# A minibinder for a Microgenomates methyltransferase domain-containing protein

The binder covered a mostly helical surface of its target, a methyltransferase domain-containing protein from the Microgenomates group. On this surface, positively charged side chains lay between patches of aromatic and methionine residues.

The target sequence, which may be one domain of the protein: MKIAIKDRTALAEYFAELGFKRGAEIGVLAGSFSAILCQVNPALELYCIDSWGMGDVKMHNYHSRMYEKAKQKLSFCNATLIRKRSMDAVGDFRDNSLDFVHIDANHSFGHVTDDITKWSMKVKTGGIVSGHDYNTAPGVKEAVDAYTTSRHLTLHLATELDNGVISWWFVNK

The starting minibinder, 71 residues long: SNFDDKTGNYVRGPPPTARQFKLIDQSEQYLLKIRALYEKNEGGSKKARKRAEKQAKRYFKKIDKLEKKMQ

A model of the two together, with the target as the first chain:
């Protein structure tokens, strides 16, 4: 078990230390955390799931440019970009097939609950379910606390702020 | 780009340089400002939404400049 994890970079380094080979990030934007995951773990096969606003004609230019930034940033990664909503993508994965998942998409209680519940099924026993925005998004905090408490899982929190935000994680059972 | 849009798979290339990463990150910061602008003014007056769109265009121009520096 890792002693103390400061931030997202330390979490990514921990995944590499554990020998993780396959994972997914739900909520990618421009791929900043995906890039870190790949930089510190060259052997990683990463699935990057984000809708990038599919179907949102109002903000199309913003979404298209964000998607293009992700492609540019992740050009060196063994990464597969899946442009789908989380719940539309999760069924593409076999249960217990991933070493980790990182959840950082929609911060509402309902969406985070769905993401944790469904993506936990895709993570191996002893793998890691992680995410972001614990201290800044009440819906995240509520969903994570409820899930881990009801299942008697130990919730871990990063020890330092990462641009004002605390990451969370637990070992999947 | 080494990304294959049809399969969603990357054909691996060299990593972006530290300078390229910085430019991509700067572009991302402008994009986040554009999102915040749209969200803040979504329920606003026609004048407020038009002003937000004008500011968003200025941010897109800054992104275009950063894209040119990537070359």

The binder's first helix ran from target Lys73 and Lys69 past Met66 to Tyr62 and Met59. Its second helix offered acidic side chains to target Arg65 and Lys69, while its N-terminal loop reached target Lys71, Ser75 and Phe76.

All structures and outcomes here were computed from modelled interfaces, and none was measured. Each trial altered the working design, the best binder so far, and was compared with it.

## Trial 1: Asp5Leu

Asp5Leu removed a charge from the binder's loop, where the aspartate formed a salt bridge with target Lys71. The variant ranked about the same as the starting design and was not kept. Leucine packed against target Tyr47 instead, and binder Tyr10 lost its hydrogen bond to the backbone of target Lys71. The new packing may have offset the lost polar contacts.

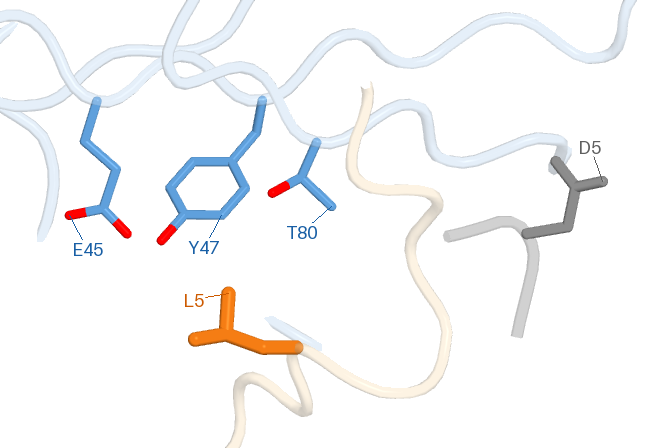
Asp5Leu near target Glu45, Tyr47 and Thr80, with the old binder overlaid on the new pose (old side chain gray, new orange, target residues blue). Each close-up shows one of several predicted models, with close polar atoms joined by dashes; the text counts only contacts that most of the models share.

## Trial 2: Ile34Tyr and Glu67Asp

Ile34Tyr changed a first-helix residue that rested on target Tyr62. Glu67Asp shortened a second-helix acid that paired with target Lys69 and hydrogen-bonded to target Gln72. Predicted to bind more tightly, this variant became the working design.

Binder Tyr34 covered target Met59 as well as Tyr62, and binder Asp67 bridged target Arg65 and Lys69. Elsewhere in the binder, Leu32 reached target Met66, Ser27 and Arg35 gained hydrogen bonds to target Lys69 and Tyr62 respectively, and Phe60 left target Tyr62. Broader packing, better charge pairing or both may have helped, but neither substitution was tested alone.

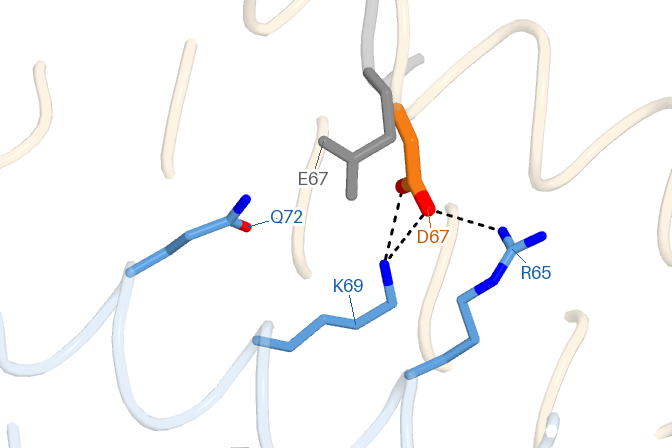
Glu67Asp beside target Arg65, Lys69 and Gln72.

## Trial 3: Arg35Glu

Arg35Glu reversed a charge in the first helix, where the arginine lay against target Met59 and Tyr62 and hydrogen-bonded to the latter. The result scored below the working design. Glutamate touched the same residues without making the hydrogen bond, which suggests that arginine's reach and ability to donate that bond were useful.

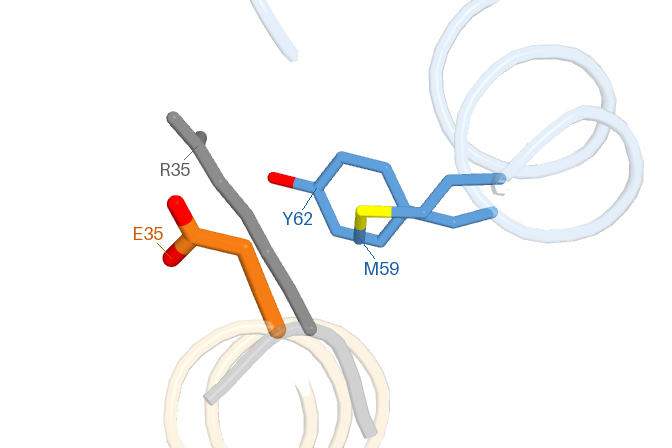
Arg35Glu with target Met59 and Tyr62.

## Trial 4: Tyr34Ile and Tyr38Phe

Tyr34Ile and Tyr38Phe replaced first-helix tyrosines that both touched target Met59, the first also touching target Tyr62. The pair ranked worse. Binder Phe38 still met target Met59, but binder Ile34 had no stable contact, and binder Leu32 came away from target Met66. Thinner coverage of this patch was a plausible cause, although the missing hydroxyl at position 38 could also have mattered.

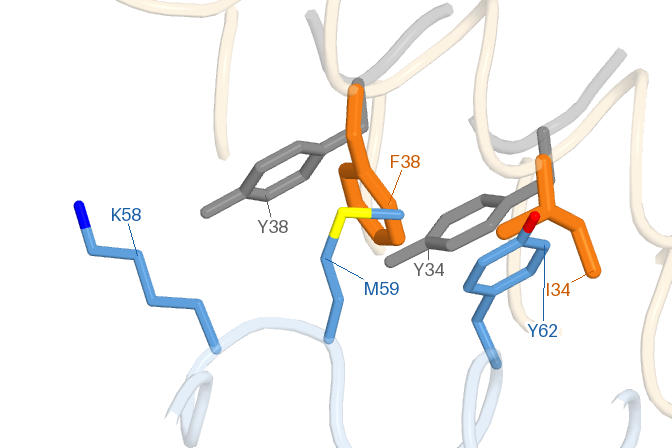
Tyr34Ile and Tyr38Phe near target Lys58, Met59 and Tyr62.

## Trial 5: Glu28Lys and Leu32Arg

Glu28Lys and Leu32Arg put positive charges in the middle of the first helix. The glutamate had formed a salt bridge with target Lys73 and packed against target Ala30 and Met66, and the leucine had touched the same methionine. The variant scored far below the working design. It could not be placed reliably on the target, so its contacts were unknown. Repulsion from the target's lysines was a reasonable inference.

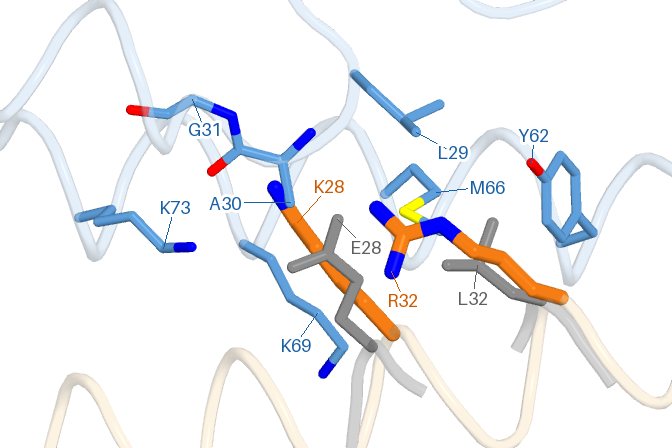
Glu28Lys and Leu32Arg, overlaid on the earlier pose, near target Ala30, Met66, Lys69 and Lys73.

## Trial 6: Arg12Glu

Arg12Glu reversed the charge of a loop residue that only grazed target Ser75. The ranking hardly moved, and the working design kept its arginine. Glutamate made equally little contact, although binder Val11 gained packing against target Leu74 and a backbone hydrogen bond with target Ala79. Charge seemed to matter little at this position.

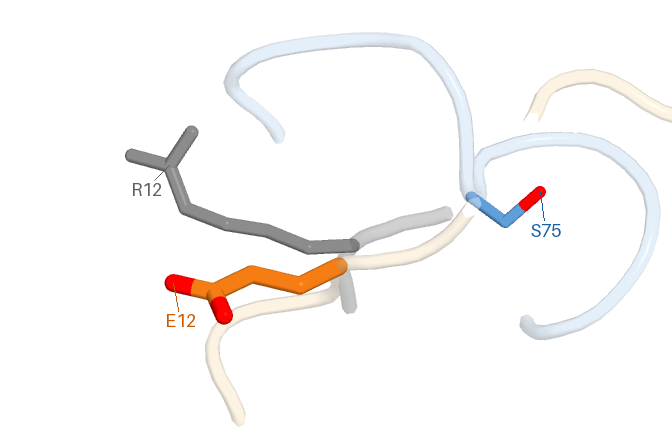
Arg12Glu next to target Ser75.

## Trial 7: Phe21Trp

Phe21Trp enlarged a ring near the start of the first helix that lay against target Lys73. This variant ranked better and was carried forward. Tryptophan packed against the same lysine, so no new partner explained the gain. Its broader ring may have covered more of the lysine's hydrocarbon chain.

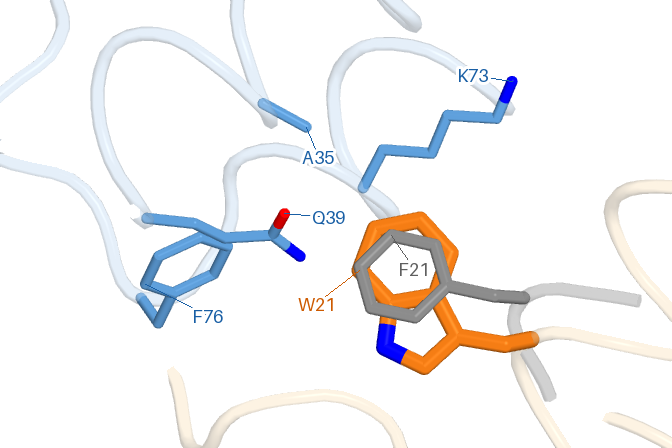
Phe21Trp among target Ala35, Gln39, Lys73 and Phe76.

## Trial 8: Asp67Trp

Asp67Trp placed a bulky aromatic residue in the second helix, where aspartate formed salt bridges with target Arg65 and Lys69. The variant was predicted to bind far more weakly. No dependable model of the complex emerged, but tryptophan cannot form salt bridges, and its size may have added to the cost.

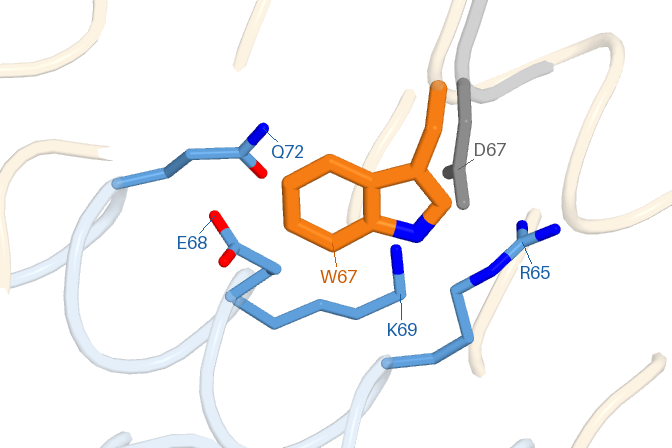
Asp67Trp, overlaid on the earlier pose, with target Arg65, Glu68, Lys69 and Gln72.

## Trial 9: Phe60Asp and Asp67Glu

Phe60Asp and Asp67Glu both altered the second helix. The phenylalanine had rested against target Asn61, and the aspartate had paired with target Arg65 and Lys69. Together the substitutions ranked far worse.

Binder Asp60 hydrogen-bonded to target Asn61 and formed a salt bridge with target Arg65. Binder Glu67 kept target Lys69 but exchanged the arginine for a hydrogen bond to target Gln72, and binder Glu28 lost its packing against target Met66. The new polar contacts may not have repaid the loss of an aromatic ring, though the effects of the two substitutions could not be separated.

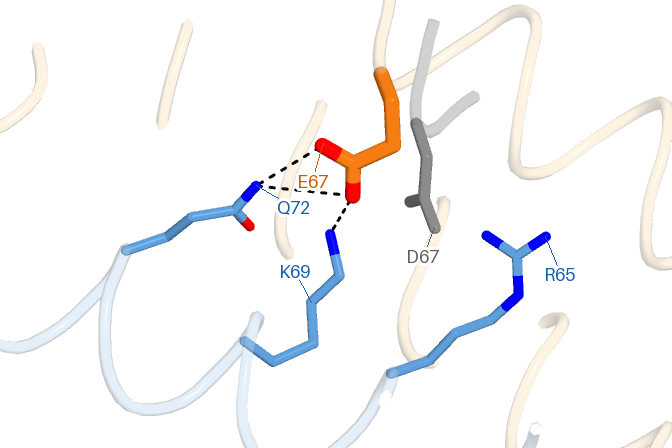
Asp67Glu facing target Arg65, Lys69 and Gln72.

## Trial 10: Ile63Val

Ile63Val trimmed a second-helix residue that just brushed target Arg65. It scored below the working design. Valine brushed the same arginine, and binder Phe60 gained packing against it, so the contacts did not explain the decline. The smaller side chain may have supported the binder's own fold less well.

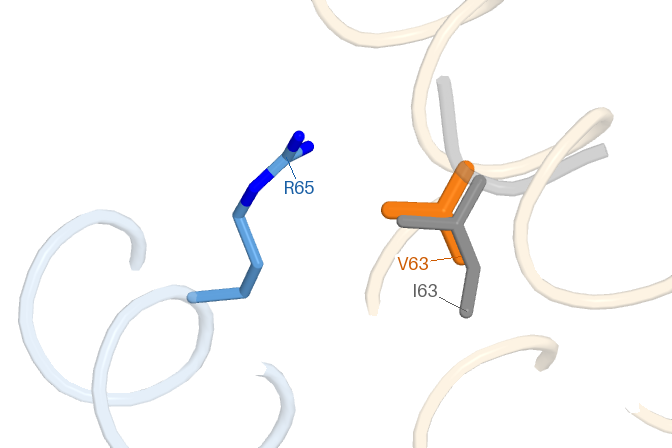
Ile63Val beside target Arg65.

## Trial 11: Pro15Trp

Pro15Trp replaced a loop proline that sat against target Phe76. The prediction was for weaker binding. Tryptophan kept that contact and also reached target Gln39. Because proline restricts the backbone, the added contact may have been outweighed by a more flexible loop.

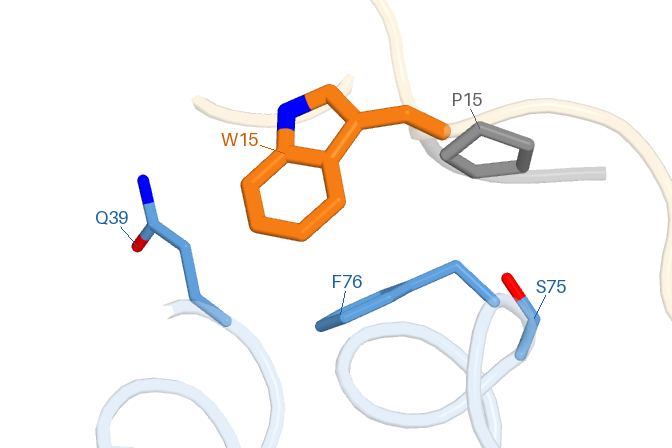
Pro15Trp with target Gln39, Ser75 and Phe76.

## Trial 12: Phe3Met

Phe3Met changed a residue near the binder's N-terminus that had no consistent target contact in the working design. The variant scored about level and was not adopted. Methionine found no lasting partner either, as might be expected at a loosely engaged position.

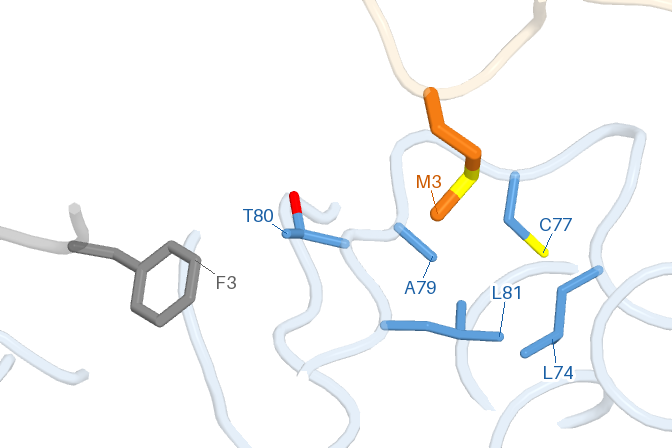
Phe3Met near target Leu74, Ala79 and Leu81, with the old binder overlaid on the new pose.

## Trial 13: Asp67Arg

Asp67Arg reversed the charge that paired the second helix with target Arg65 and Lys69. This design fell far below the working design. The new arginine formed a salt bridge with target Glu68 but sat close to the like charge of target Arg65, and binder Tyr10 lost contact with target Ala79. Taken with Asp67Trp, the result suggested that this site favored an acid.

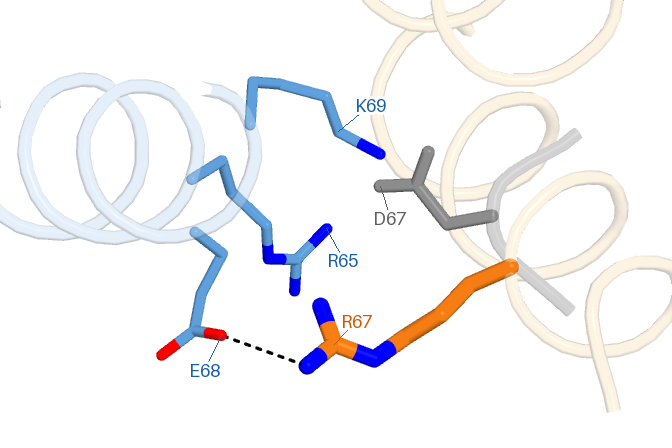
Asp67Arg among target Arg65, Glu68 and Lys69.

## Trial 14: Glu28Arg and Leu32Tyr

Glu28Arg replaced the first-helix acid that paired with target Lys73 and lay against target Ala30, Met66 and Lys69. Leu32Tyr enlarged its neighbor on target Met66. The variant ranked far worse, and its position on the target was too uncertain to assign contacts. As in trial 5, a positive residue had replaced the acid facing a lysine. That was a likely shared cause, but both trials also changed binder position 32.

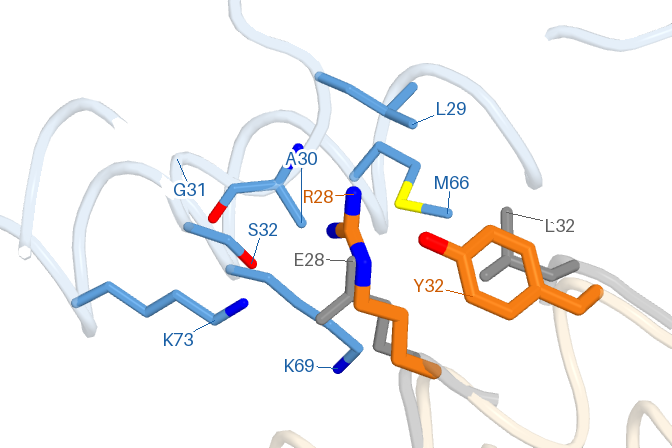
Glu28Arg and Leu32Tyr, overlaid on the earlier pose, near target Ala30, Ser32, Met66 and Lys73.

## Trial 15: Tyr34Ile and Tyr38Leu

Tyr34Ile and Tyr38Leu exchanged the rings over the target's Met59 and Tyr62 patch for aliphatic side chains. The variant was predicted to bind more weakly. Binder Leu38 still touched target Met59, but binder Ile34 again lacked a steady partner, and binder Glu28 and Leu32 both left target Met66. The resemblance to trial 4 pointed toward a role for Tyr34 without isolating it.

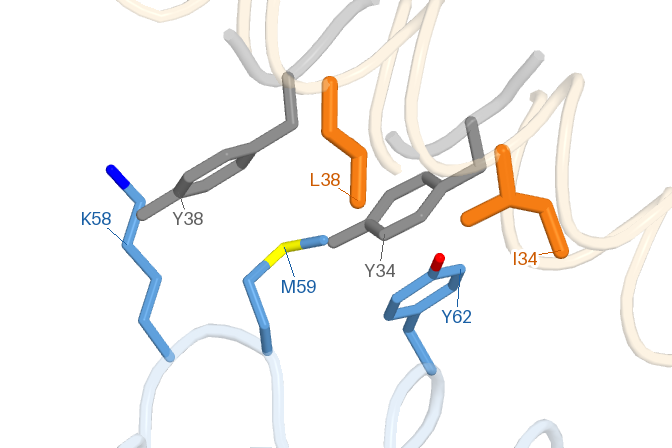
Tyr34Ile and Tyr38Leu beside target Lys58, Met59 and Tyr62.

## Trial 16: Phe3Leu

Phe3Leu put a branched side chain in place of the loop phenylalanine, which had no stable hold on the target. The ranking was essentially unchanged, and the working design stayed as it was. Leucine packed against target Tyr47, Asp92 and Phe93, but contacts so near the binder's end apparently contributed little.

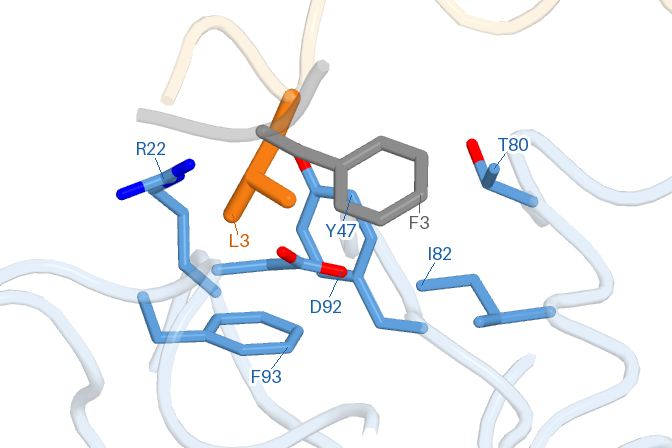
Phe3Leu near target Tyr47, Asp92 and Phe93, with the old binder overlaid on the new pose.

## Trial 17: Ile24Trp

Ile24Trp enlarged a first-helix residue nestled among target Lys69, Gln72 and Lys73. The substitution ranked worse. Tryptophan touched the latter two and hydrogen-bonded to the glutamine, but lost target Lys69. Elsewhere, binder Pro16 and Trp21 gained packing against target Phe76 and Ala35 respectively, binder Glu28 hydrogen-bonded to target Ser32, and binder Tyr10 left target Ala79. The ring may have been too large to sit well between the lysines.

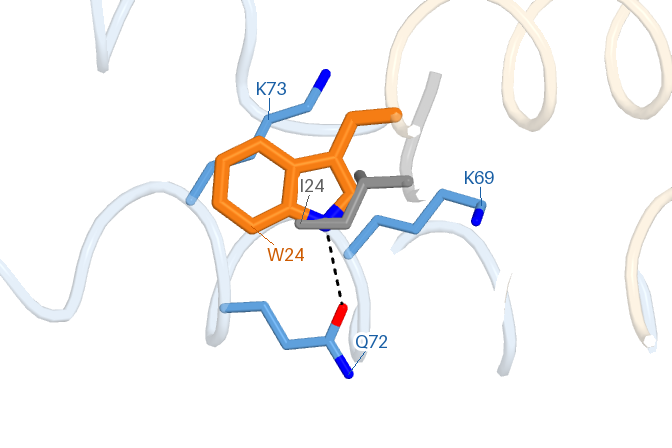
Ile24Trp with target Lys69, Gln72 and Lys73.

## Trial 18: Ile24Leu

Ile24Leu changed the branching, but not the size, of the same residue among target Lys69, Gln72 and Lys73. It scored above the working design and replaced it. Leucine kept all these partners, while binder Trp21 reached target Ala35 and binder Glu28 hydrogen-bonded to target Ser32. Both additions had also appeared with Ile24Trp, so they could not explain the gain alone. Leucine's shape, or its greater preference for helices, may have made the difference.

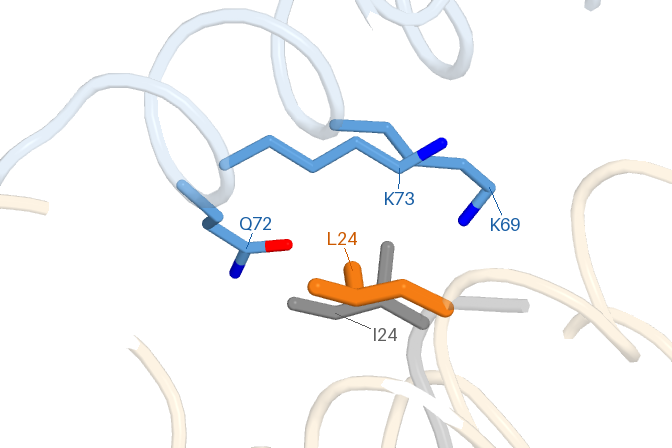
Ile24Leu with target Lys69, Gln72 and Lys73.

## The final design and what the target favored

The best design carried Phe21Trp, Ile24Leu, Ile34Tyr and Glu67Asp. It ranked far better than the starting design, and its interface was predicted with confidence.

Its sequence: SNFDDKTGNYVRGPPPTARQWKLLDQSEQYLLKYRALYEKNEGGSKKARKRAEKQAKRYFKKIDKLDKKMQ

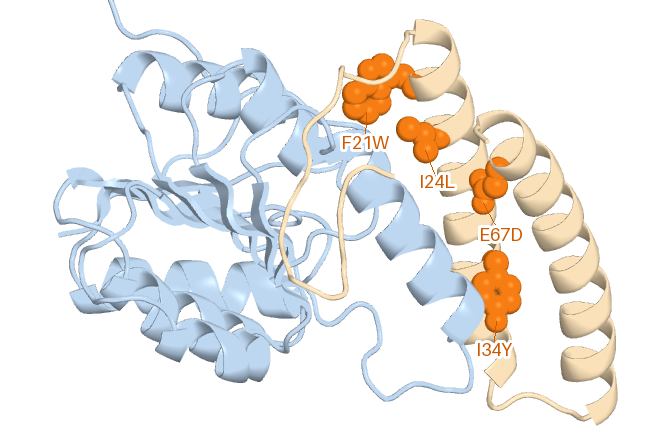
The final complex, with the target pale blue, the binder pale orange and the side chains that differ from the start as orange spheres.

The predictions favored acids opposite the target's basic residues. Binder Asp25 and Glu28 paired with target Lys73, binder Asp64 with target Arg65, and binder Asp67 with target Arg65 and Lys69. Every large decline involved binder position 28 or 67, often alongside another substitution, whereas positions 25 and 64 were never varied.

Around these charges, the predictions favored well-fitted packing from the first helix: tryptophan at 21, leucine at 24, and tyrosines at 34 and 38 with arginine at 35 over target Met59 and Tyr62. Binder Leu31, which was untested, and Leu32 covered target Met66 in between. Binder loop positions 3, 5 and 12 tolerated the substitutions tried.

The predictions argued against positive charge at binder position 67 or in the 28 and 32 pair, tryptophan at 15, 24 or 67, glutamate at 35, valine at 63, and aspartate at 60 combined with glutamate at 67. They appeared to reward matching charge and shape along the target's helix more than simply adding contacts.